# Nanobody replacements at the helical face of MobC

An arginine sits one residue from the end of the target, MobC, a plasmid mobilization relaxosome protein from Bacteroidales. It lies in a loop at the edge of an otherwise helical site, where it offers a binder both a positive charge and a long stem to lie against. The binder here is a 117-residue nanobody (VHH). All structures and binding effects below are inferred by computation, and none has been observed experimentally.

Target sequence: MTLTKRISKHGRKPKPEWQRLRNEIKLHLDDGNYAVVKDMAREAGLSLNKFITRAVMGATIRKALTEEEYSMVRSLQGIANNLNQLARCANGMGFDTVASKVDSLLTTTLGLLSKFRM

Starting nanobody: QVQLVESGGGLVQAGDSLRLSCAASGRTNLVLGMGWFRQAPGKERERVASIRVVDGRTDYADSVKGRFTISRDNAKRTLYLQMNTLKPEDTAVYYCAAEDVNFQFYWGQGTQVTVSS

Folding the sequences together gives this model.
């Protein structure tokens, strides 16, 4: 299906420049999927445009990791575990400066891992 | 492994506020994120709010935005959910969840929240 026109039929006063709906995206759906999407929009009480926009803006798309990215994740997981063990050791020995540096590295490592989840 | 214990649930009136707590123990230094989920009778468990450990970035379900606030104690072992302007549709069992560095999820036992009209 090609959406050839925006659905709005109202002569509304202009929104602020940044809120105006100026960008067009064309979607091509087979007949079955089009019927399903049309029915879903109707059941939601939304125009097709509003339904698709809301669904896309609310969707969570899980990113597929490459083999290289999986290898990096495994390495980071190992580093995090090792850093946690080093921090426990440094704290147990009273090496406060070392423990602080290790905790900082652990925080950085956790930050990198978090990027693969969001 | 991470252990999570929720508390603070109860019966309240519509419009009231309630604060849930989640005490975390175990390997908490290896947790990437925490959150609150809820499950009403006959419905699937849904995400309510989440917080990223490294930077405190939060995310909320649309149905609770502006009413609920997720936070963590500075000691980083307790997760909170402040629930304001409660509605009957907020009635559910609320679960604390954590995701560790291996992307494994851990769940608490849940605490019942009931909001009467």
């Amino acid at each position: 299906m090609t959406l050839t026109k925006r659905i709005s039929k109202h002569g509304r006063k202009p929104k602020p420049e940044w809120q105006r709906l100026r960008n067009e995206i064309k979607l091509h759906l087979d007949d079955g999927n089009y019927a399903v999407v049309k029915d879903m929009a109707r059941e939601a009480g939304l125009s097709l445009n509003k339904f698709i926009t809301r669904a896309v803006m609310g969707a969570t798309i899980r990113k597929a990791l490459t083999e290289e990215e999986y290898s990096m994740v495994r390495s980071l997981q190992g580093i995090a575990n090792n850093l946690n063990q080093l921090a426990r050791c440094a704290n147990g020995m009273g090496f406060d400066t070392v423990a602080s540096k290790v905790d900082s590295l652990l925080t950085t490592t956790l930050g990198l891992l978090s990027k693969f989840r969001m | 492994q991470v252990q999570l214990v929720e508390s603070g649930g109860g019966l309240v009136q519509a419009g009231d506020s309630l604060r849930l707590s989640c005490a975390a123990s175990g390997r908490t230094n290896l947790v990437l994120g925490m959150g609150w989920f809820r499950q009403a009778p006959g419905k699937e468990r849904e995400r309510v709010a989440s917080i990223r450990v490294v930077d405190g970035r939060t995310d909320y379900a649309d149905s609770v935005k502006g009413r609920f606030t997720i936070s963590r104690d500075n000691a980083k072992r307790t997760l909170y959910l402040q629930m304001n302007t409660l509605k009957p549709e907020d009635t559910a069992v609320y679960y604390c969840a954590a995701e560790d560095v291996n992307f494994q999820f851990y769940w608490g036992q849940g605490t019942q929240v009931t909001v009467s009209s």

Numbering runs sequentially along each chain and follows no antibody scheme. At the start, the target's arginine, Arg117, forms a salt bridge with the binder's Glu99 and lies against Phe103, both in CDR3. Val101, in the same loop, meets the target's Gln77 and Leu113. In CDR1, Leu30 rests on the target's Ala80 and Asn84, and Leu32 on its Leu110 and Leu113. Val54 of CDR2 covers the target's Thr107 and Gly111.

Each variant is made from the working design, the best one so far, and compared with it.

## Phe103→Glu

The Phe103→Glu replacement in CDR3 lowers the binder's predicted affinity. The phenylalanine ring lies against the target's Val73 and Arg117, whereas glutamate only grazes Arg74, Gln77 and Arg117. An acid might seem suited to two nearby arginines, but it forms no salt bridge, and the lost nonpolar surface probably matters more. Phe103 stays.

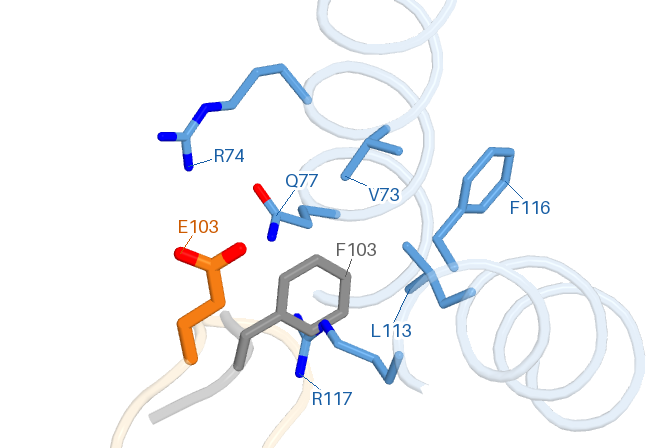
Phe103→Glu near target Val73, Arg74, Gln77 and Arg117, with the old side chain in gray, the new one in orange and target residues in blue. Each close-up shows one of several predicted models, with close polar atoms joined by dashes; only those that persist from model to model count as bonds in the text.

## Arg52→Gln

With Arg52→Gln in CDR2, the binder is predicted to bind more strongly than the working design. Arginine hardly reaches the target's Ser114 and Met118, while glutamine settles against Ser114. Removing a positive charge near the target's Arg117 may also help. Elsewhere, the binder's Arg27 gains a hydrogen bond to Asn81 of MobC, Leu32 reaches Arg117 and Phe103 reaches Phe116. Gln52 enters the working design.

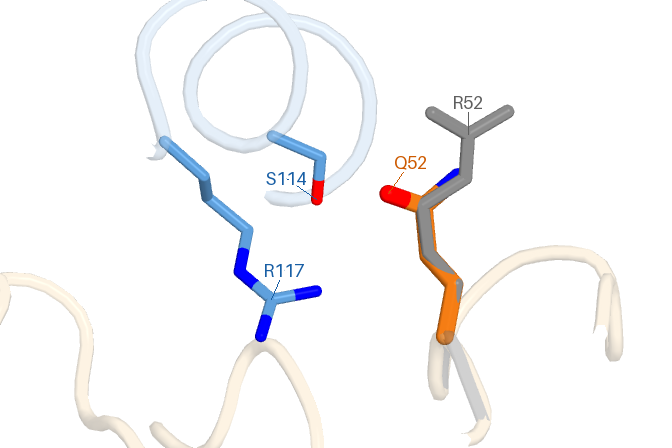
Arg52→Gln beside target Ser114 and Arg117, with the old binder laid onto the new pose.

## Leu30→His

With Leu30→His in place, predicted binding falls sharply. Leucine in this CDR1 position fits against the target's Ala80 and Asn84. The histidine variant cannot be placed reliably on the target, so its contacts are unknown. A flat, polar ring may be a poor match for the space that leucine fills. Leu30 is kept.

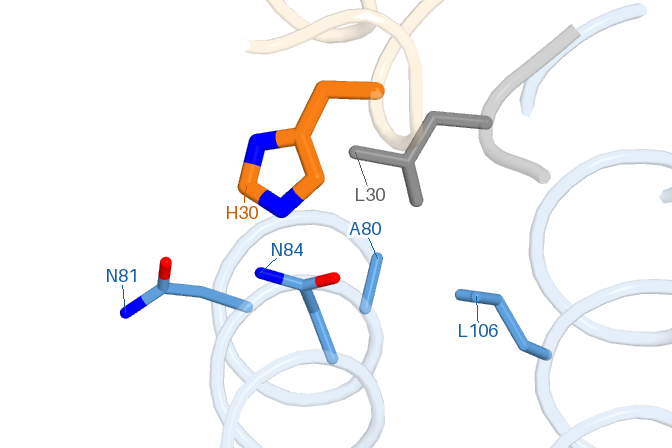
Leu30→His with target Ala80, Asn81, Asn84 and Leu106.

## Asn29→Arg/Val101→Ile

Carrying Asn29→Arg/Val101→Ile, the binder plausibly binds the target better, according to the prediction. In CDR1, asparagine's hydrogen bond to the target's Asn84 gives way to an arginine that stretches along Asn84, Ala87 and Leu106 and forms a salt bridge with Asp103. In CDR3, isoleucine keeps valine's backbone hydrogen bond to the target's Gln77 and its contact with Leu113, and the larger side chain also presses on Gln77 and Ala80.

The binder's Gln52 now hydrogen-bonds to the target's Arg117 as well. Since the two replacements arrive together, neither can be credited alone. Both are carried forward.

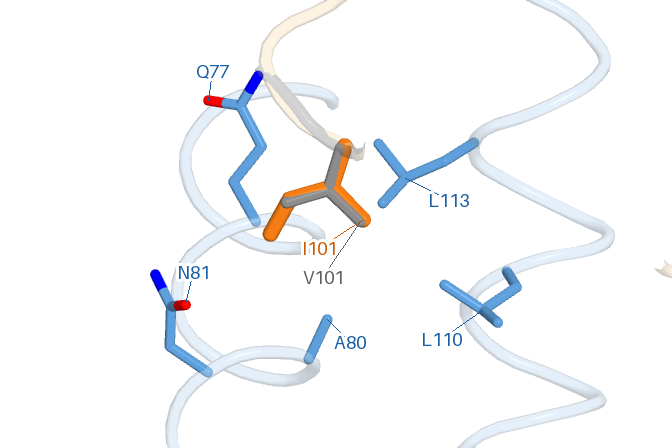
The Val101→Ile replacement among target Gln77, Ala80, Asn81, Leu110 and Leu113.

## Arg29→Tyr

For Arg29→Tyr, binding is expected to decrease relative to the working design. Tyrosine loses the salt bridge to the target's Asp103 and only brushes Asn84, Leu106 and Leu110. The binder also loses the Gln52 hydrogen bond and the contact of Ile101 with the target's Ala80. A rigid ring seems unable to follow the helical surface as arginine does, and Arg29 remains.

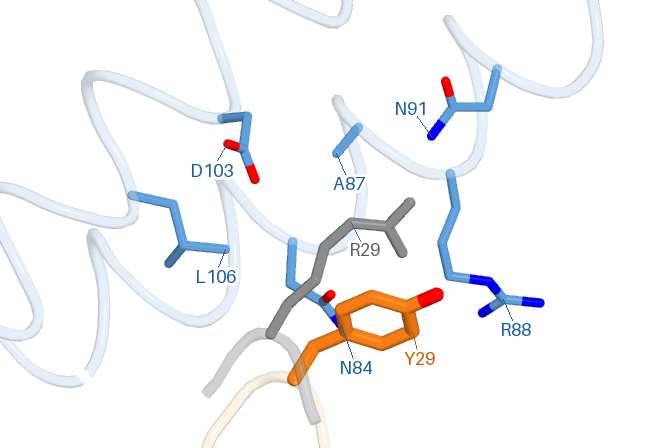
Arg29→Tyr with target Asn84, Ala87, Arg88, Asn91, Asp103 and Leu106.

## Gln52→Arg

The Gln52→Arg variant, which restores the starting residue, is predicted to bind worse. Glutamine hydrogen-bonds to the target's Arg117, while arginine makes only glancing contact with it. This agrees with the earlier exchange in the opposite direction and suggests that a neutral amide is a better neighbor for Arg117 than another positive charge. Gln52 stays.

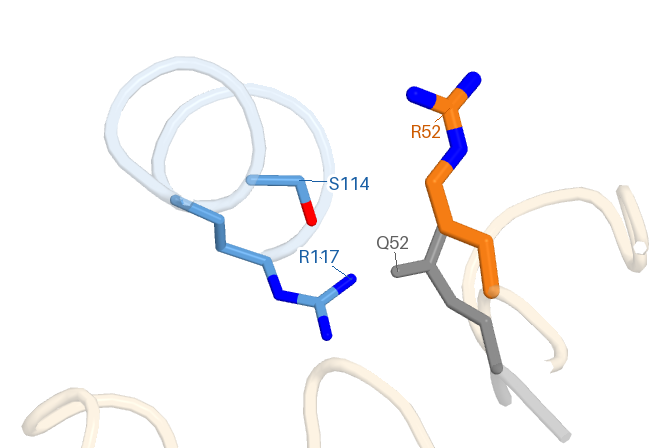
Gln52→Arg next to target Ser114 and Arg117.

## Arg27→Thr/Asn102→Gln

Together, Arg27→Thr/Asn102→Gln leave predicted affinity about unchanged. Threonine in CDR1 gives up arginine's hydrogen bond to the target's Asn81 and finds no lasting contact. In CDR3, glutamine skims the target's Gln77 much as asparagine does. The Asn81 bond therefore looks dispensable, although the two replacements could offset each other. Neither is adopted.

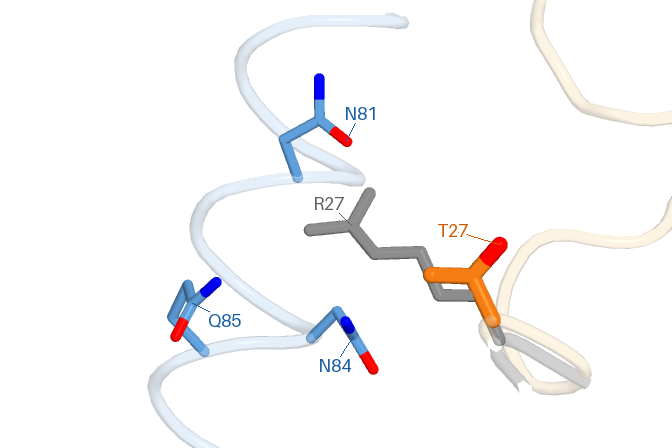
Arg27→Thr near target Asn81, Asn84 and Gln85.

## Leu32→Thr

With Leu32→Thr, the binder is predicted to bind far more weakly than the working design. This CDR1 leucine spans the target's Leu110, Leu113 and Arg117, and with threonine no dependable binding arrangement emerges. A shorter side chain bearing a hydroxyl probably cannot cover that largely nonpolar patch. Leu32 is retained.

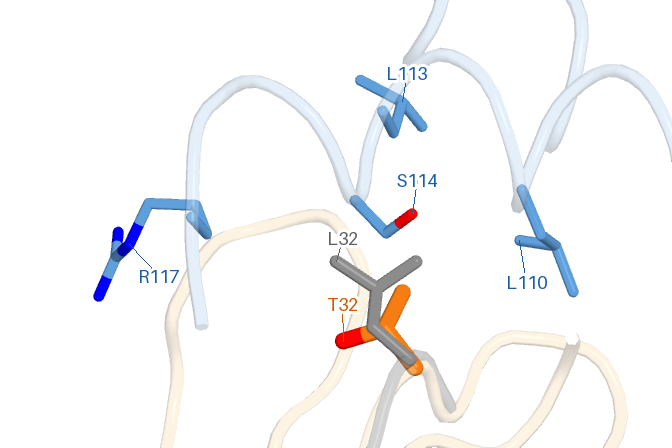
Leu32→Thr facing target Leu110, Leu113, Ser114 and Arg117.

## Glu99→Asp

With Glu99→Asp in CDR3, modelled binding falls. Aspartate keeps the salt bridge to the target's Arg117 but no longer lies alongside it as glutamate does. The binder shifts, and its Leu32 gains a backbone hydrogen bond to Arg117 while losing touch with the target's Leu113. Being one methylene shorter, the acid may preserve the charge pair at the expense of the surrounding fit. Glu99 stays.

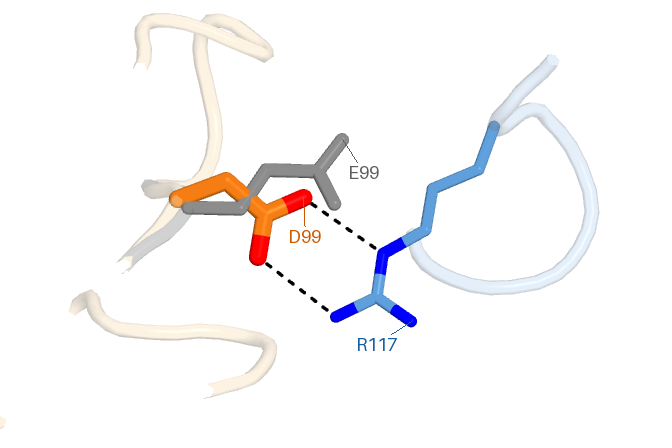
Glu99→Asp and target Arg117, with the old binder laid onto the new pose.

## Arg29→Asn/Val31→Asn

The prediction for Arg29→Asn/Val31→Asn is that the binder plausibly binds worse. Asn29 lacks the salt bridge to the target's Asp103, merely skirts Asn84, Leu106 and Leu110, and does not recover the hydrogen bond to Asn84 that it made earlier. Position 31, also in CDR1, has only marginal contact with the target's Leu110 before and after. The binder's Arg27 loses its hydrogen bond too. The decline cannot be assigned to either replacement alone, and both are dropped.

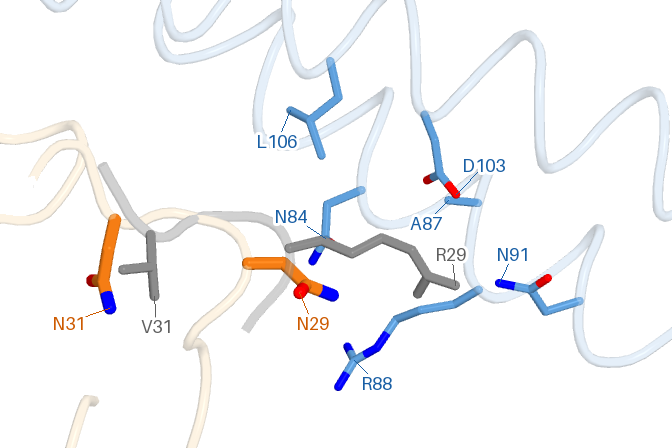
Arg29→Asn/Val31→Asn with target Asn84, Ala87, Arg88, Asn91, Asp103 and Leu106.

## Leu30→Ile

Once Leu30→Ile is introduced, binding is expected to drop steeply. Isoleucine still meets the target's Ala80 and Asn84 and even adds Leu110, so its own contacts do not explain the result. Its neighbors lose ground, however: Arg27 parts from the target's Asn81, and Arg29 from Asn84 and Ala87. Branching next to the backbone may distort CDR1. Taken with histidine, this suggests that the position depends on leucine's particular shape, and Leu30 stays.

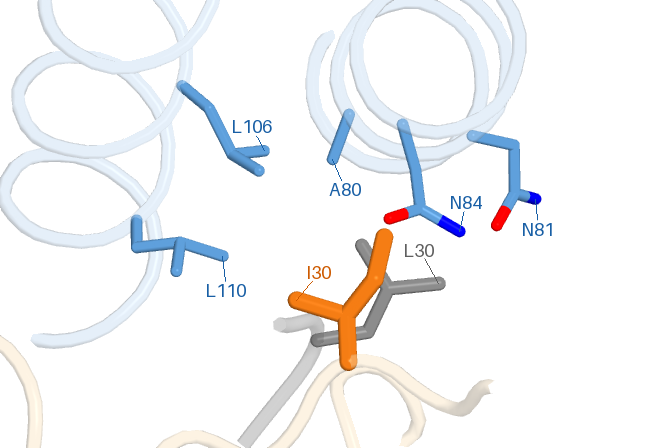
Leu30→Ile among target Ala80, Asn81, Asn84, Leu106 and Leu110.

## Arg29→Ser

The Arg29→Ser variant is predicted to bind about as well as the working design. Serine gives up arginine's long contact surface and its salt bridge to the target's Asp103, making a hydrogen bond to Asn84 instead. The salt bridge is thus apparently not essential. What arginine and serine share, and what the weaker tyrosine and asparagine variants lack, is a firm contact with Asn84. With no gain from the exchange, Arg29 is kept.

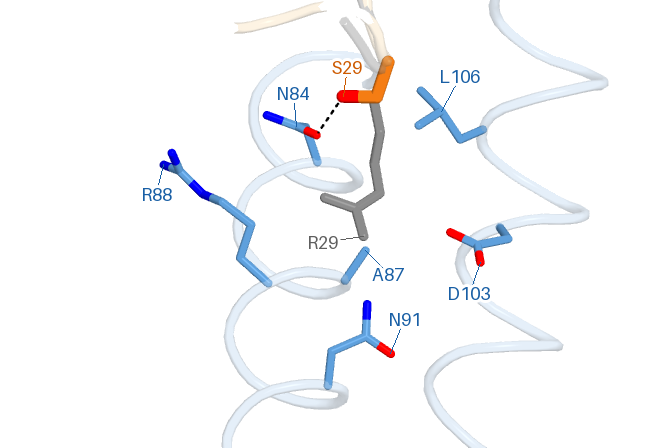
Arg29→Ser with target Asn84, Ala87, Arg88, Asn91, Asp103 and Leu106.

## Leu32→Val

The Leu32→Val replacement greatly reduces predicted affinity. Valine still touches the target's Leu110 and Arg117 but falls short of Leu113. The binder's Gln52 also loses its hydrogen bond to Arg117, and Phe103 leaves the target's Val73. Valine is nonpolar yet fares poorly, like the similarly shaped threonine, so reach and shape seem to matter here as well as hydrophobicity. Leu32 remains.

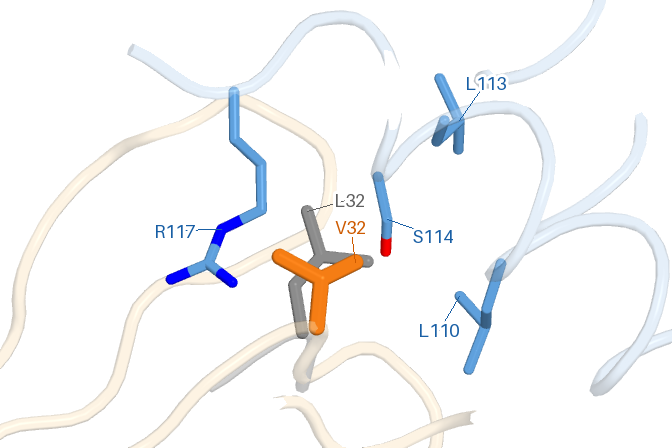
Leu32→Val facing target Leu110, Leu113, Ser114 and Arg117.

## Leu30→Phe/Leu32→Arg

With Leu30→Phe/Leu32→Arg, the binder is predicted to bind much more weakly than the working design. Both leucines and their close fit to the target's helices are replaced, and the variant has no trustworthy placement. Phenylalanine may be too bulky beside the target's Ala80 and Asn84, and arginine would bring a positive charge to the patch formed by Leu110, Leu113 and Arg117. Either could be responsible, and neither is kept.

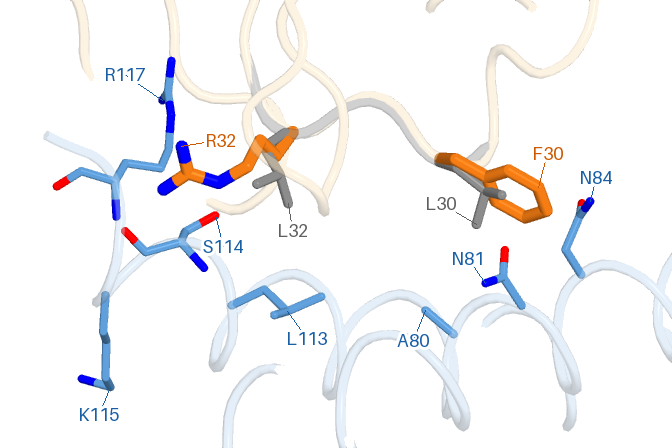
Leu30→Phe/Leu32→Arg laid onto the earlier design's pose, with target Ala80, Asn81, Asn84, Leu113, Ser114, Lys115 and Arg117.

## Arg29→Phe

With Arg29→Phe in place, predicted binding falls a long way. Phenylalanine holds none of arginine's contacts with the target, and the binder moves. New contacts appear, including a hydrogen bond from its Thr28 to the target's Arg88, but Arg27 comes away from the target's Asn81, Leu32 from Leu113 and Ile101 from Ala80. As with tyrosine, a ring seems unable to engage Asn84 firmly, and this one has no polar group at all. Arg29 stays.

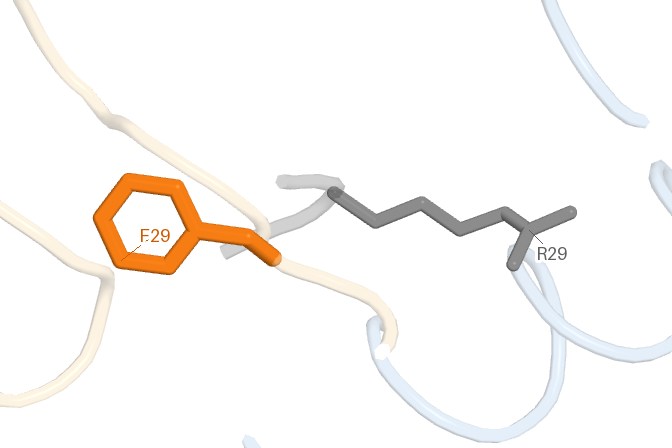
Arg29→Phe with the old binder laid onto the new pose, where no target residue is close enough to be drawn.

## Val54→Ser

Carrying Val54→Ser in CDR2, the binder plausibly binds better, as modelled. Valine at this stage lies against the target's Leu110 and Gly111. Serine keeps only Leu110, while the binder's Gln52 regains contact with the target's Ser114. The smaller side chain may let CDR2 sit closer to the helix, though the contacts alone do not settle the reason. Ser54 joins the working design.

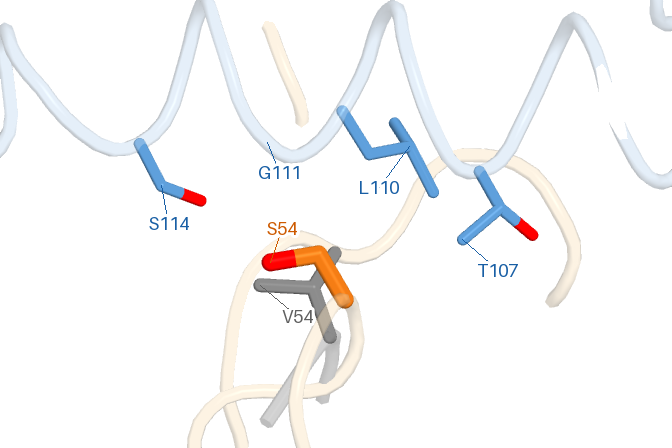
Val54→Ser beside target Thr107, Leu110, Gly111 and Ser114.

## The resulting design

The best design overall carries Asn29→Arg/Arg52→Gln/Val54→Ser/Val101→Ile. It is predicted to bind far better than the starting nanobody, and its interface is modelled with confidence.

Final nanobody: QVQLVESGGGLVQAGDSLRLSCAASGRTRLVLGMGWFRQAPGKERERVASIQVSDGRTDYADSVKGRFTISRDNAKRTLYLQMNTLKPEDTAVYYCAAEDINFQFYWGQGTQVTVSS

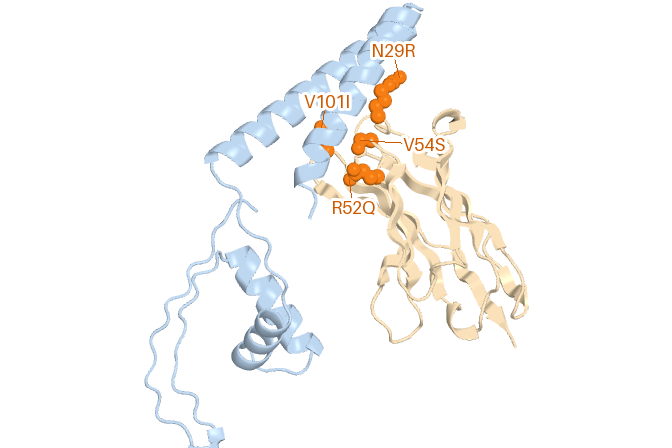
The whole final complex, with the target in pale blue, the binder in pale orange and the side chains that differ from the start as orange spheres.

## What MobC wants from a binder

The predictions favor leucine at binder positions 30 and 32 above all, the first against the target's Ala80 and Asn84 and the second across Leu110, Leu113 and Arg117. Every variant that changes either is predicted to bind far worse, even with isoleucine at 30 or valine at 32.

Around the target's Arg117, they favor a full-length acid at binder position 99, a neutral amide at 52 and an aromatic ring at 103, which also covers the target's Val73 and Phe116. The choices to avoid there are the shorter aspartate at 99, a positive charge at 52 and glutamate at 103.

Binder position 29 does best with a side chain that engages the target's Asn84, either arginine reaching on to Asp103 or a small hydrogen-bonding serine, while aromatic rings are disfavored. Serine is preferred to valine at 54, against the target's Leu110. Isoleucine at 101 fits among the target's Gln77, Ala80 and Leu113 and keeps the backbone hydrogen bond to Gln77, although its own share of the predicted gain is not isolated.